# A helical minibinder for a phage gp6-like connector protein

This site on the phage gp6-like head-tail connector protein mixes exposed hydrophobic side chains with acidic and polar ones. A binder has to cover the greasy surface while leaving the polar groups with partners or access to water. The candidate here is a 65-residue minibinder that approaches with two helices. Every structure and every effect on binding described below is predicted by computation, and none is measured.

Target sequence: MIDLSTVKQHCNIEIDFTDDDNLLNIYMKMAAQYVSNVTRRNLYYSTEDEDYKNDPQSLLVDELIIGAMLQLIGHWYENREAINIGNAASEIPITTNMLLQPYIIYGV

Starting binder: SNMKERIRAARRFLLQLLQNAIALQKKKKHRALYEEGDEAKANRIQRKIDLYQQLVERVKEKLAQ

The two are predicted to dock like this:
Amino acid sequence: MIDLSTVKQHCNIEIDFTDDDNLLNIYMKMAAQYVSNVTRRNLYYSTEDEDYKNDPQSLLVDELIIGAMLQLIGHWYENREAINIGNAASEIPITTNMLLQPYIIYGV
Amino acid sequence: SNMKERIRAARRFLLQLLQNAIALQKKKKHRALYEEGDEAKANRIQRKIDLYQQLVERVKEKLAQ
């Protein structure tokens, strides 16, 4: 989906600094799940994926999705001590949802 | 369609966010180099700028279509 080096660039982490790799990978999975939940779509990054071709609720990862995911990951990384202490009710940045808004499937 | 219009508006919004972020990061890089003397910090900031510039080009390509 998003690669780890891109996340490190956004978070001001040296590419060869690996101490937070496991945490960043967790945030990457959380960001993908959040986008999938909000949009009510399944994420894909290739039109060649057979599951993408057969999914009427697909969402191909584009620059808007990348921007939204980076906002989430950066927010969680910057606030990682607060989240670890149990302040898990951290607000999602408003810009994240503004980038996702066009893709949201609304109910009747 | 309404969806295509909303996507274009979101792309213009993202473009503005990225351009503003690049401008801010350039100021931070300048301070890191010339006020703090911290070359490693400046290099990290430059890699962040490079990422945002790549995203700007992708957004511009989509807006041109």
């Amino acid at each position: 989906m998003i690669d780890l080096s891109t996340v490190k660039q956004h978070c001001n982490i040296e590419i060869d600094f690996t101490d937070d790799d496991n945490l960043l990978n967790i945030y990457m999975k959380m960001a993908a799940q959040y986008v999938s939940n909000v949009t009510r779509r399944n994420l894909y990054y290739s039109t060649e994926d057979e599951d993408y071709k057969n999914d009427p609720q697909s969402l191909l990862v584009d620059e808007l999705i990348i921007g939204a995911m980076l906002q989430l990951i950066g927010h969680w990384y910057e606030n990682r001590e607060a989240i670890n202490i149990g302040n898990a009710a951290s607000e999602i940045p408003i810009t994240t949802n503004m980038l996702l808004q066009p893709y949201i499937i609304y109910g009747v | 369609s309404n969806m295509k219009e909303r996507i274009r508006a979101a792309r213009r919004f993202l473009l503005q966010l990225l351009q503003n972020a690049i401008a801010l990061q350039k100021k931070k890089k300048h301070r890191a180099l010339y006020e703090e003397g911290d070359e490693a910090k400046a290099n990290r900031i430059q890699r962040k700028i490079d990422l945002y510039q790549q995203l700007v080009e992708r957004v511009k390509e989509k807006l041109a279509q």

Each design mutates the baseline, meaning the best binder so far, and is compared with it. Residues belong to the binder unless marked as the target's.

## Helix 1 and the hydrophobic patch

Design 1 puts valine in place of both Ala10, which rests on target Leu64 and Pro102, and Ala40, which grazes target Glu14. Predicted binding is greatly reduced. Val10 also reaches target Leu99, but Arg6 leaves target Pro102 and Arg47 loses its hydrogen bond with target Gln9. A branched side chain may crowd position 10, though Val40 could contribute.

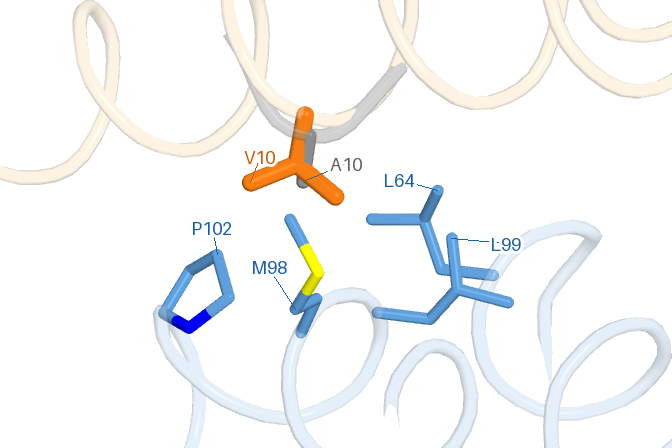
Valine in place of Ala10 near target Leu64, Leu99 and Pro102, with the old side chain gray, the new one orange and target residues blue. In every panel, a dashed line is a polar contact in that particular model; a bond that most other predictions lack is treated as absent in the text.

Design 2 has methionine in place of Ala10 and leucine in place of Arg44, which forms a salt bridge with target Glu14. It is inferior by the score. Met10 gains no partners, Leu44 touches target Asn12 and Glu14 without pairing charges, and Phe13 leaves target Thr95. Added bulk and the missing bridge are both plausible causes.

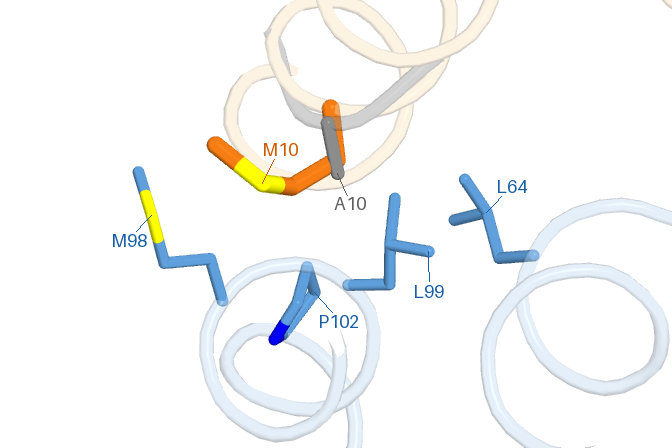
Methionine in place of Ala10, beside target Leu64, Met98 and Pro102.

Design 3 brings histidine in place of Met3, which lies against target Tyr103, and tyrosine in place of Leu18, which has no lasting target contact. Predicted binding is improved, and this becomes the baseline. His3 meets target Pro102 and Tyr18 brushes target Gly67 and Leu70, although Arg47 loses its bond with target Gln9. Either ring might help cover the patch's rim.

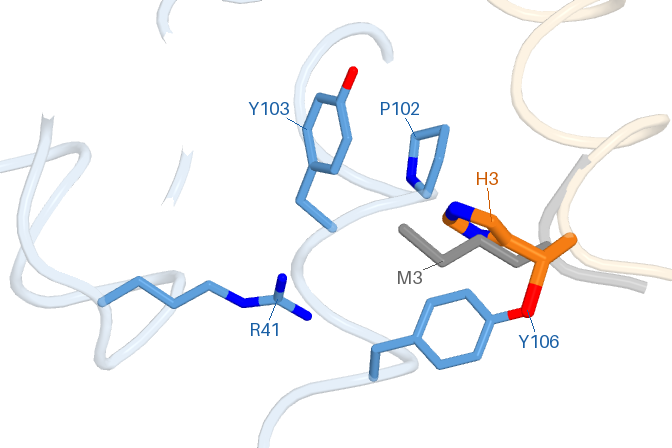
Histidine in place of Met3, near target Pro102 and Tyr103.

Design 4 uses valine in place of Leu14, glutamine in place of Leu17 and arginine in place of Lys62. The originals touch, respectively, target Glu63, Leu64 and Leu99; target Gln71; and target Glu63. The result is far inferior by the score, with no reliable placement of the binder. Shortening the central Leu14 may leave a gap, but there are no contacts to confirm this.

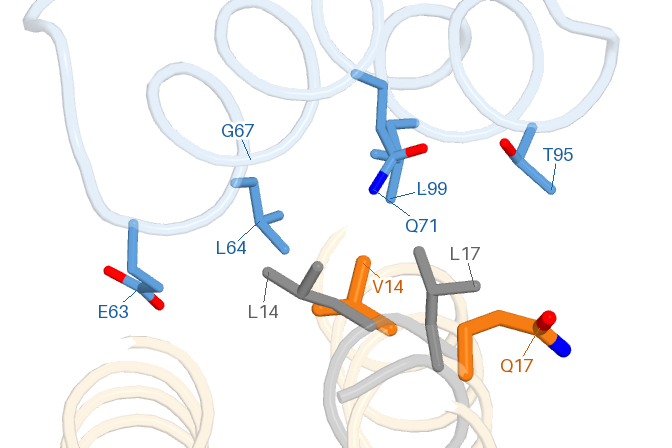
Valine in place of Leu14 and glutamine in place of Leu17, near target Leu64, Gln71 and Leu99.

## In and around the contact face

Design 5 sets glycine in place of Ala21 and asparagine in place of Gln25, both without steady target partners. It is superior by the score and becomes the baseline. The new residues also stay clear of the target, so contacts do not explain the gain.

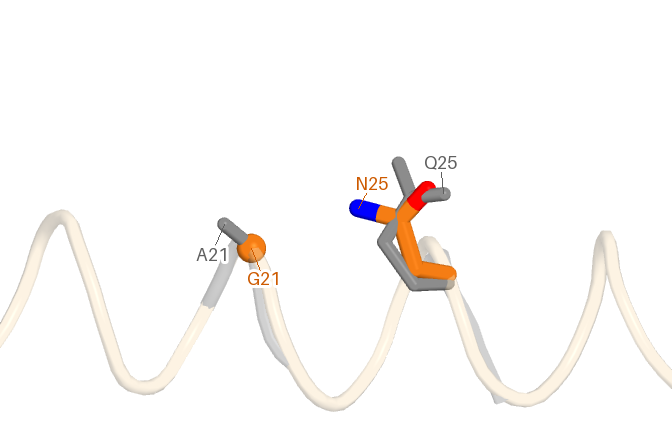
Glycine in place of Ala21 and asparagine in place of Gln25, with no target residue close enough to draw.

In design 6, asparagine stands in place of Ala10, over target Leu64 and Pro102, and arginine in place of Lys62, next to target Glu63. Predicted binding is sharply reduced, even though Asn10 hydrogen-bonds to the backbone of target Met98 and Arg62 forms a salt bridge with target Glu63. Fitting a larger, polar group into a hydrophobic spot may cost more than these bonds return.

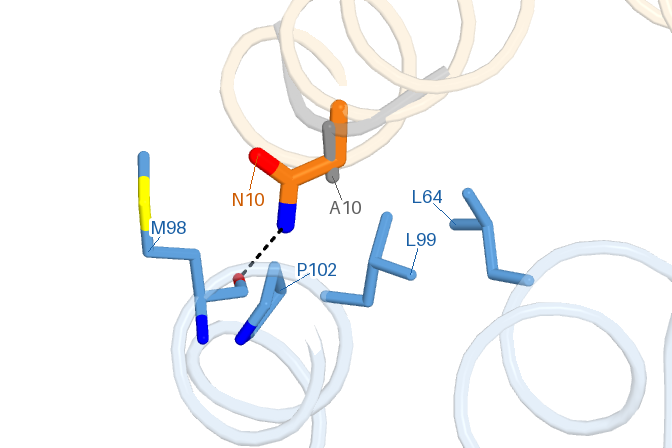
Asparagine in place of Ala10, among target Leu64, Met98 and Pro102.

Design 7 carries serine in place of Gln16 and alanine in place of both Val56 and Glu57, none of which holds the target. Predicted binding is improved, making this the baseline. The replacements add no contacts, and Leu17 leaves target Gln71. An effect within the binder's own fold is possible, but the interface offers no explanation.

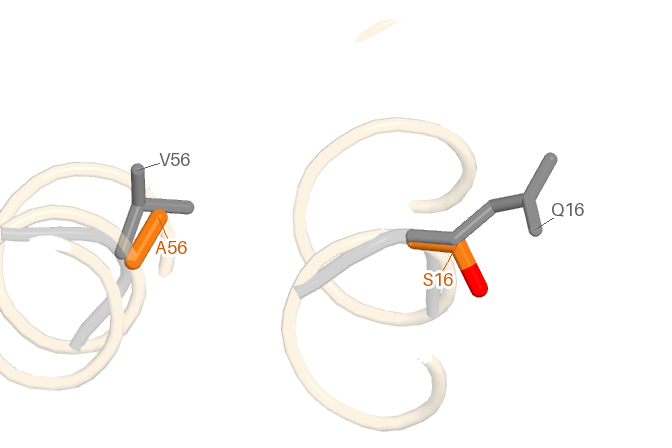
Serine in place of Gln16 and alanine in place of Val56, with no target residue close enough to draw.

Design 8 has proline in place of His3 and valine in place of Ile7, both neighbors of target Pro102, plus alanine in place of the noncontacting Glu61. Predicted binding is essentially unchanged, so the baseline stays. Val7 keeps its contact and Pro3 does not, suggesting that the tip of helix 1 contributes little.

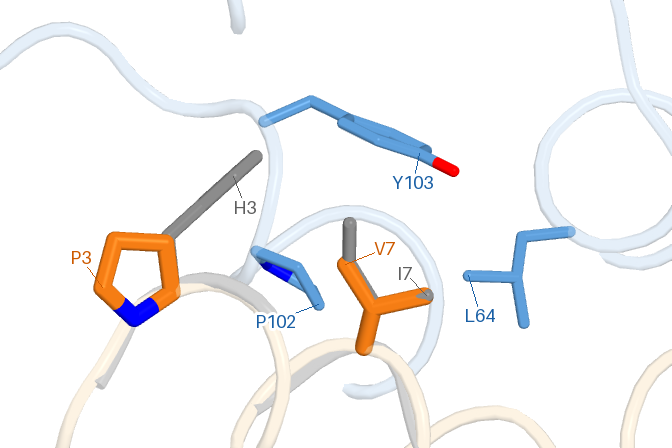
Valine in place of Ile7 and proline in place of His3, near target Pro102 and Tyr103.

Design 9 takes glutamine in place of Arg6 and alanine in place of Ile7, both against target Pro102, and tyrosine in place of Arg47, a salt-bridge partner of target Glu14. The score rates it inferior. Gln6 and Ala7 still reach the proline, while Tyr47 only skims target Gln9. The lost charge pair is a likely cost, and thinner cover of the proline may add to it.

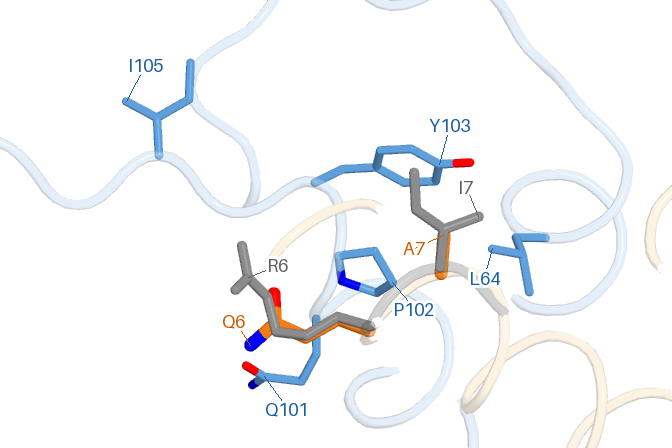
Glutamine in place of Arg6 and alanine in place of Ile7, near target Leu64 and Pro102.

## Contacts along both helices

Design 10 places phenylalanine in place of Leu17, which touches target Thr95; glycine in place of Arg44, paired with target Glu14; and alanine in place of Lys48, which lies along target His10 and hydrogen-bonds to its backbone. Predicted binding is much reduced. Phe17 adds target Gln71, but Gly44 and Ala48 make only glancing contacts. Stripping two polar anchors from helix 2 probably dominates.

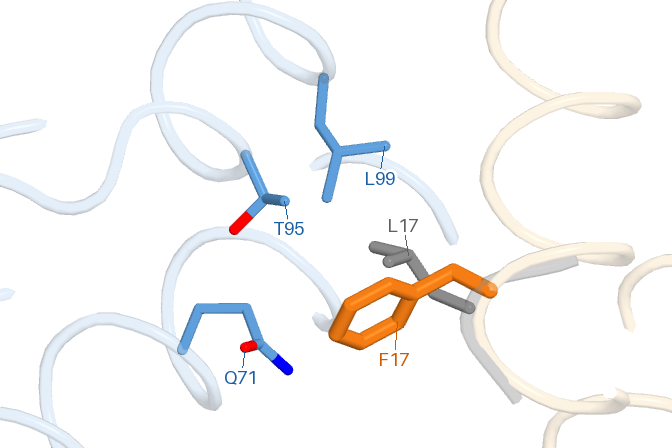
Phenylalanine in place of Leu17, by target Gln71, Thr95 and Leu99.

Design 11 combines methionine in place of Ala10, on target Leu64 and Pro102, with valine in place of Ile45, at the fringe of target Asn12. It is inferior by the score. Met10 extends to target Met98, and Arg6 loses target Pro102. Since Val45 keeps the same faint contact, bulk at position 10 is the likelier cause.

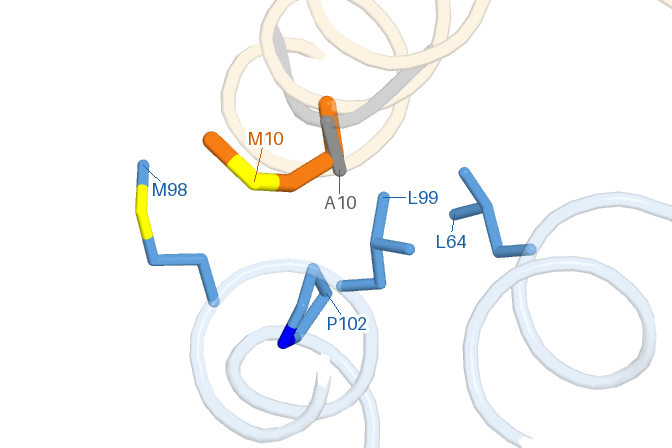
Methionine in place of Ala10, with target Leu64, Met98, Leu99 and Pro102.

Design 12 has arginine in place of that same Ala10 and glutamate in place of Lys62, the neighbor of target Glu63. Predicted binding is reduced by a wide margin. Arg10 hydrogen-bonds to target Gln101 and the backbone of target Met98, but Glu62 brings negative charge close to target Asp62 and Glu63. Arg11 shifts its salt bridge from the latter to the former. Crowding and repulsion may both be at work.

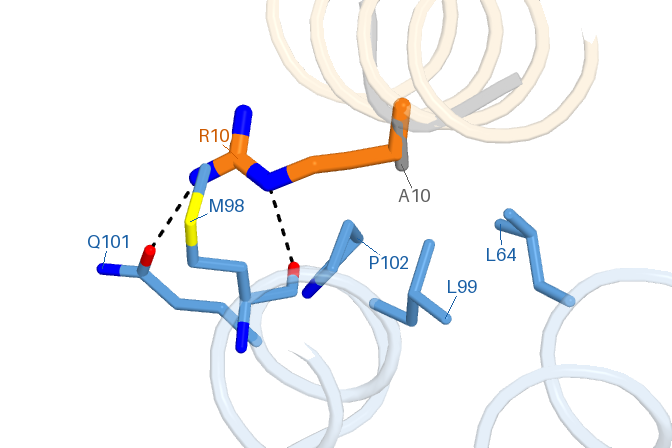
Arginine in place of Ala10, near target Met98, Gln101 and Pro102.

Design 13 introduces tryptophan in place of Leu14, alanine in place of Arg44 and tyrosine in place of Leu51. Leu14 sits on target Glu63, Leu64 and Leu99, Arg44 pairs with target Glu14, and Leu51 covers target Thr6, Gln9 and His10. By the score it is far inferior. No trustworthy complex emerges, perhaps because both helices are disturbed at once.

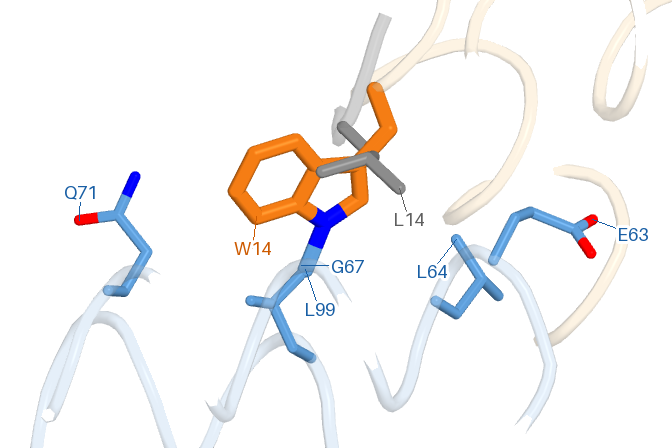
Tryptophan in place of Leu14, near target Glu63, Leu64 and Leu99.

Design 14 pairs tryptophan in place of Phe13, which covers target Thr95, Met98 and Leu99, with glutamine in place of Arg44, the partner of target Glu14. Predicted binding is reduced. Trp13 keeps the same neighbors, and Gln44 offers the glutamate a hydrogen bond. A neutral amide may be a poor substitute for the salt bridge, though the larger ring is not ruled out.

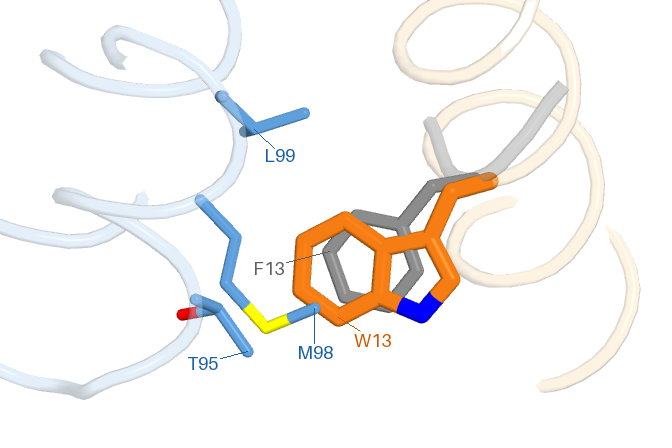
Tryptophan in place of Phe13, over target Thr95, Met98 and Leu99.

## Around the target's Glu63 and His10

Design 15 has tyrosine in place of Arg11, which pairs with target Glu63 and leans on target Leu64, and aspartate in place of Leu17, beside target Thr95. It is about level by the score, and the baseline stands. Tyr11 hydrogen-bonds to target Asp62 and Glu63 while retaining target Leu64, and Asp17 bonds to target Gln71. These interactions may offset those lost.

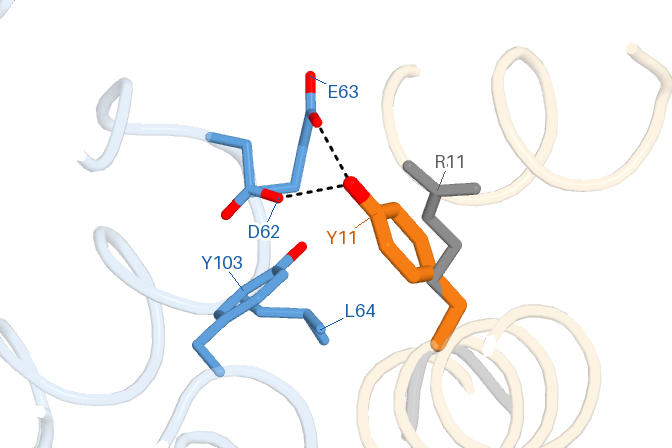
Tyrosine in place of Arg11, near target Asp62, Glu63 and Leu64.

Design 16 uses methionine in place of Arg6, on target Pro102; phenylalanine in place of Leu14, on target Glu63, Leu64 and Leu99; and leucine in place of Lys48, bonded to target His10. Predicted binding is severely reduced, and the binder's position is uncertain. Leucine cannot supply lysine's side-chain hydrogen bond, which is one possible cause.

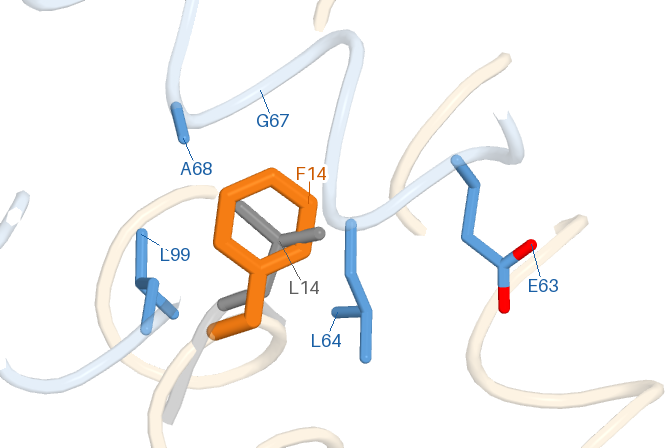
Phenylalanine in place of Leu14, near target Glu63, Leu64 and Leu99.

Design 17 has lysine in place of Arg6, at target Pro102; tyrosine in place of Leu51, across target Thr6, Gln9 and His10; and alanine in place of Val59, just within reach of target Glu63. The score finds it greatly inferior. Lys6 keeps its contact and Ala59 has none. Tyr51 hydrogen-bonds to target His10 but abandons target Thr6, and contacts with target Glu14 and Glu63 slip elsewhere. The ring may be displacing the binder.

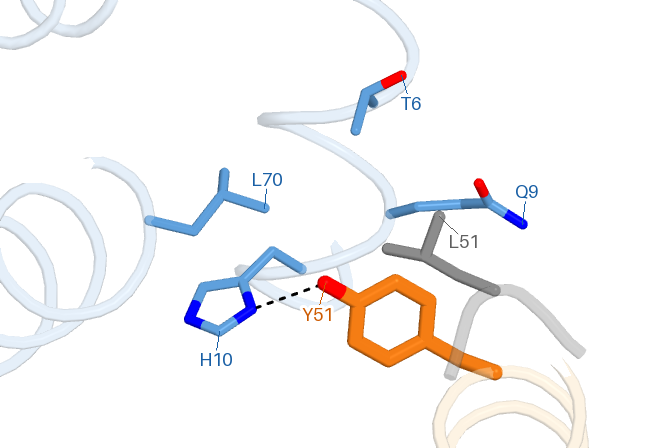
Tyrosine in place of Leu51, beside target Thr6, Gln9 and His10.

Design 18 puts asparagine in place of Arg11, paired with target Glu63, and lysine in place of Leu51, over target Thr6, Gln9 and His10. Predicted binding is reduced. Asn11 touches only target Leu64, while Lys51 bonds to target Thr6 but leaves target His10. Losing either the acid's partner or the histidine's cover could account for this.

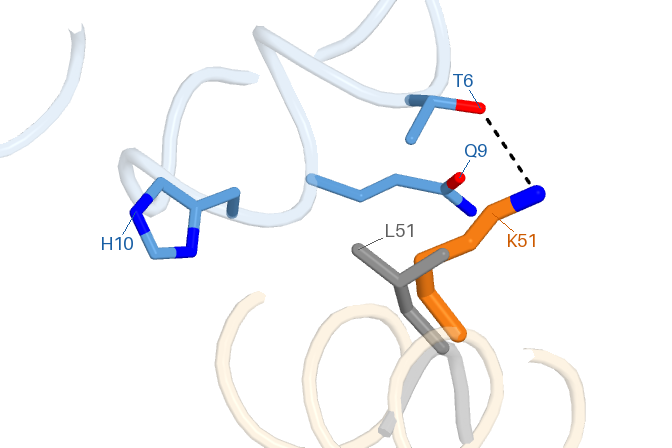
Lysine in place of Leu51, beside target Thr6, Gln9 and His10.

Design 19 has tyrosine in place of Phe13, on target Thr95, Met98 and Leu99, and phenylalanine in place of Leu14, on target Glu63, Leu64 and Leu99. Predicted binding is little changed, and the baseline is kept. Phe14 retains leucine's partners and Tyr13 loses target Thr95. Tyr18 gains a bond to the backbone of target Gly67, while Arg11's salt bridge disappears. Phenylalanine can apparently fit at position 14, pointing toward the other mutations in design 16.

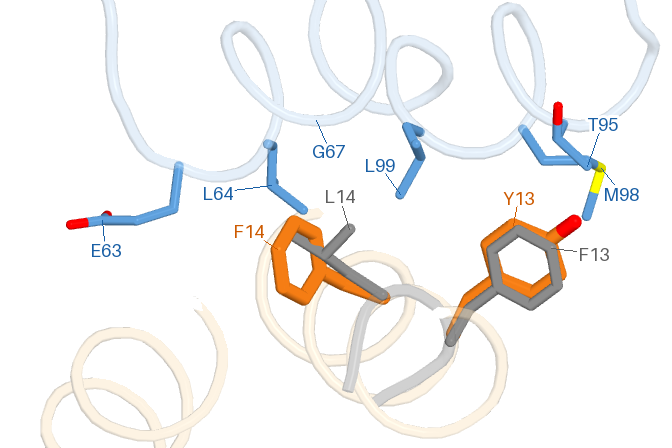
Phenylalanine in place of Leu14 and tyrosine in place of Phe13, near target Leu64, Met98 and Leu99.

## What this target wants

The best binder is design 7, which carries His3, Ser16, Tyr18, Gly21, Asn25, Ala56 and Ala57. It is far superior to the start by the score, and its interface is modelled with confidence.

Final binder: SNHKERIRAARRFLLSLYQNGIALNKKKKHRALYEEGDEAKANRIQRKIDLYQQLAARVKEKLAQ

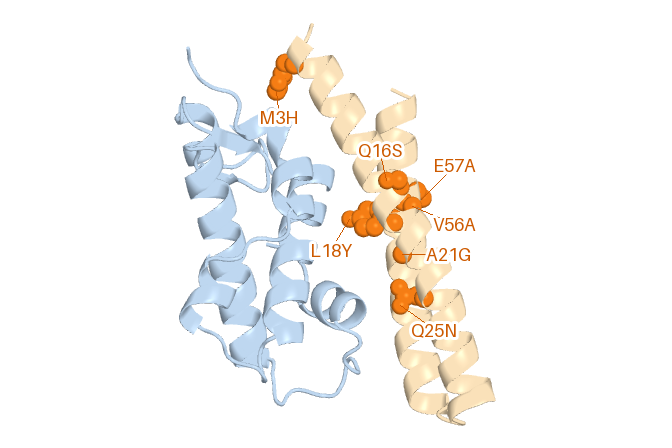
The final complex, with the target pale blue, the binder pale orange and side chains that differ from the start as orange spheres.

Mutations always come in groups here, so preferences at single positions are inferences. The gains come from peripheral or noncontacting positions, with the central contacts preserved.

On helix 1, the predictions favor a small alanine at position 10, an aromatic ring at 13 and leucine or phenylalanine at 14, together covering target Leu64, Met98, Leu99 and Pro102. Position 11 appears to need a side chain that reaches target Glu63, such as arginine or tyrosine. Positions 3, 7 and 17 allow some variation.

On helix 2, they favor arginines at 44 and 47 for target Glu14, with Lys48, Leu51 and the never-mutated Tyr52 around target His10. They argue against enlarging Ala10, removing those positive charges, putting tyrosine or lysine at 51, or placing an acid beside target Asp62 and Glu63, even when such a change brings a new hydrogen bond.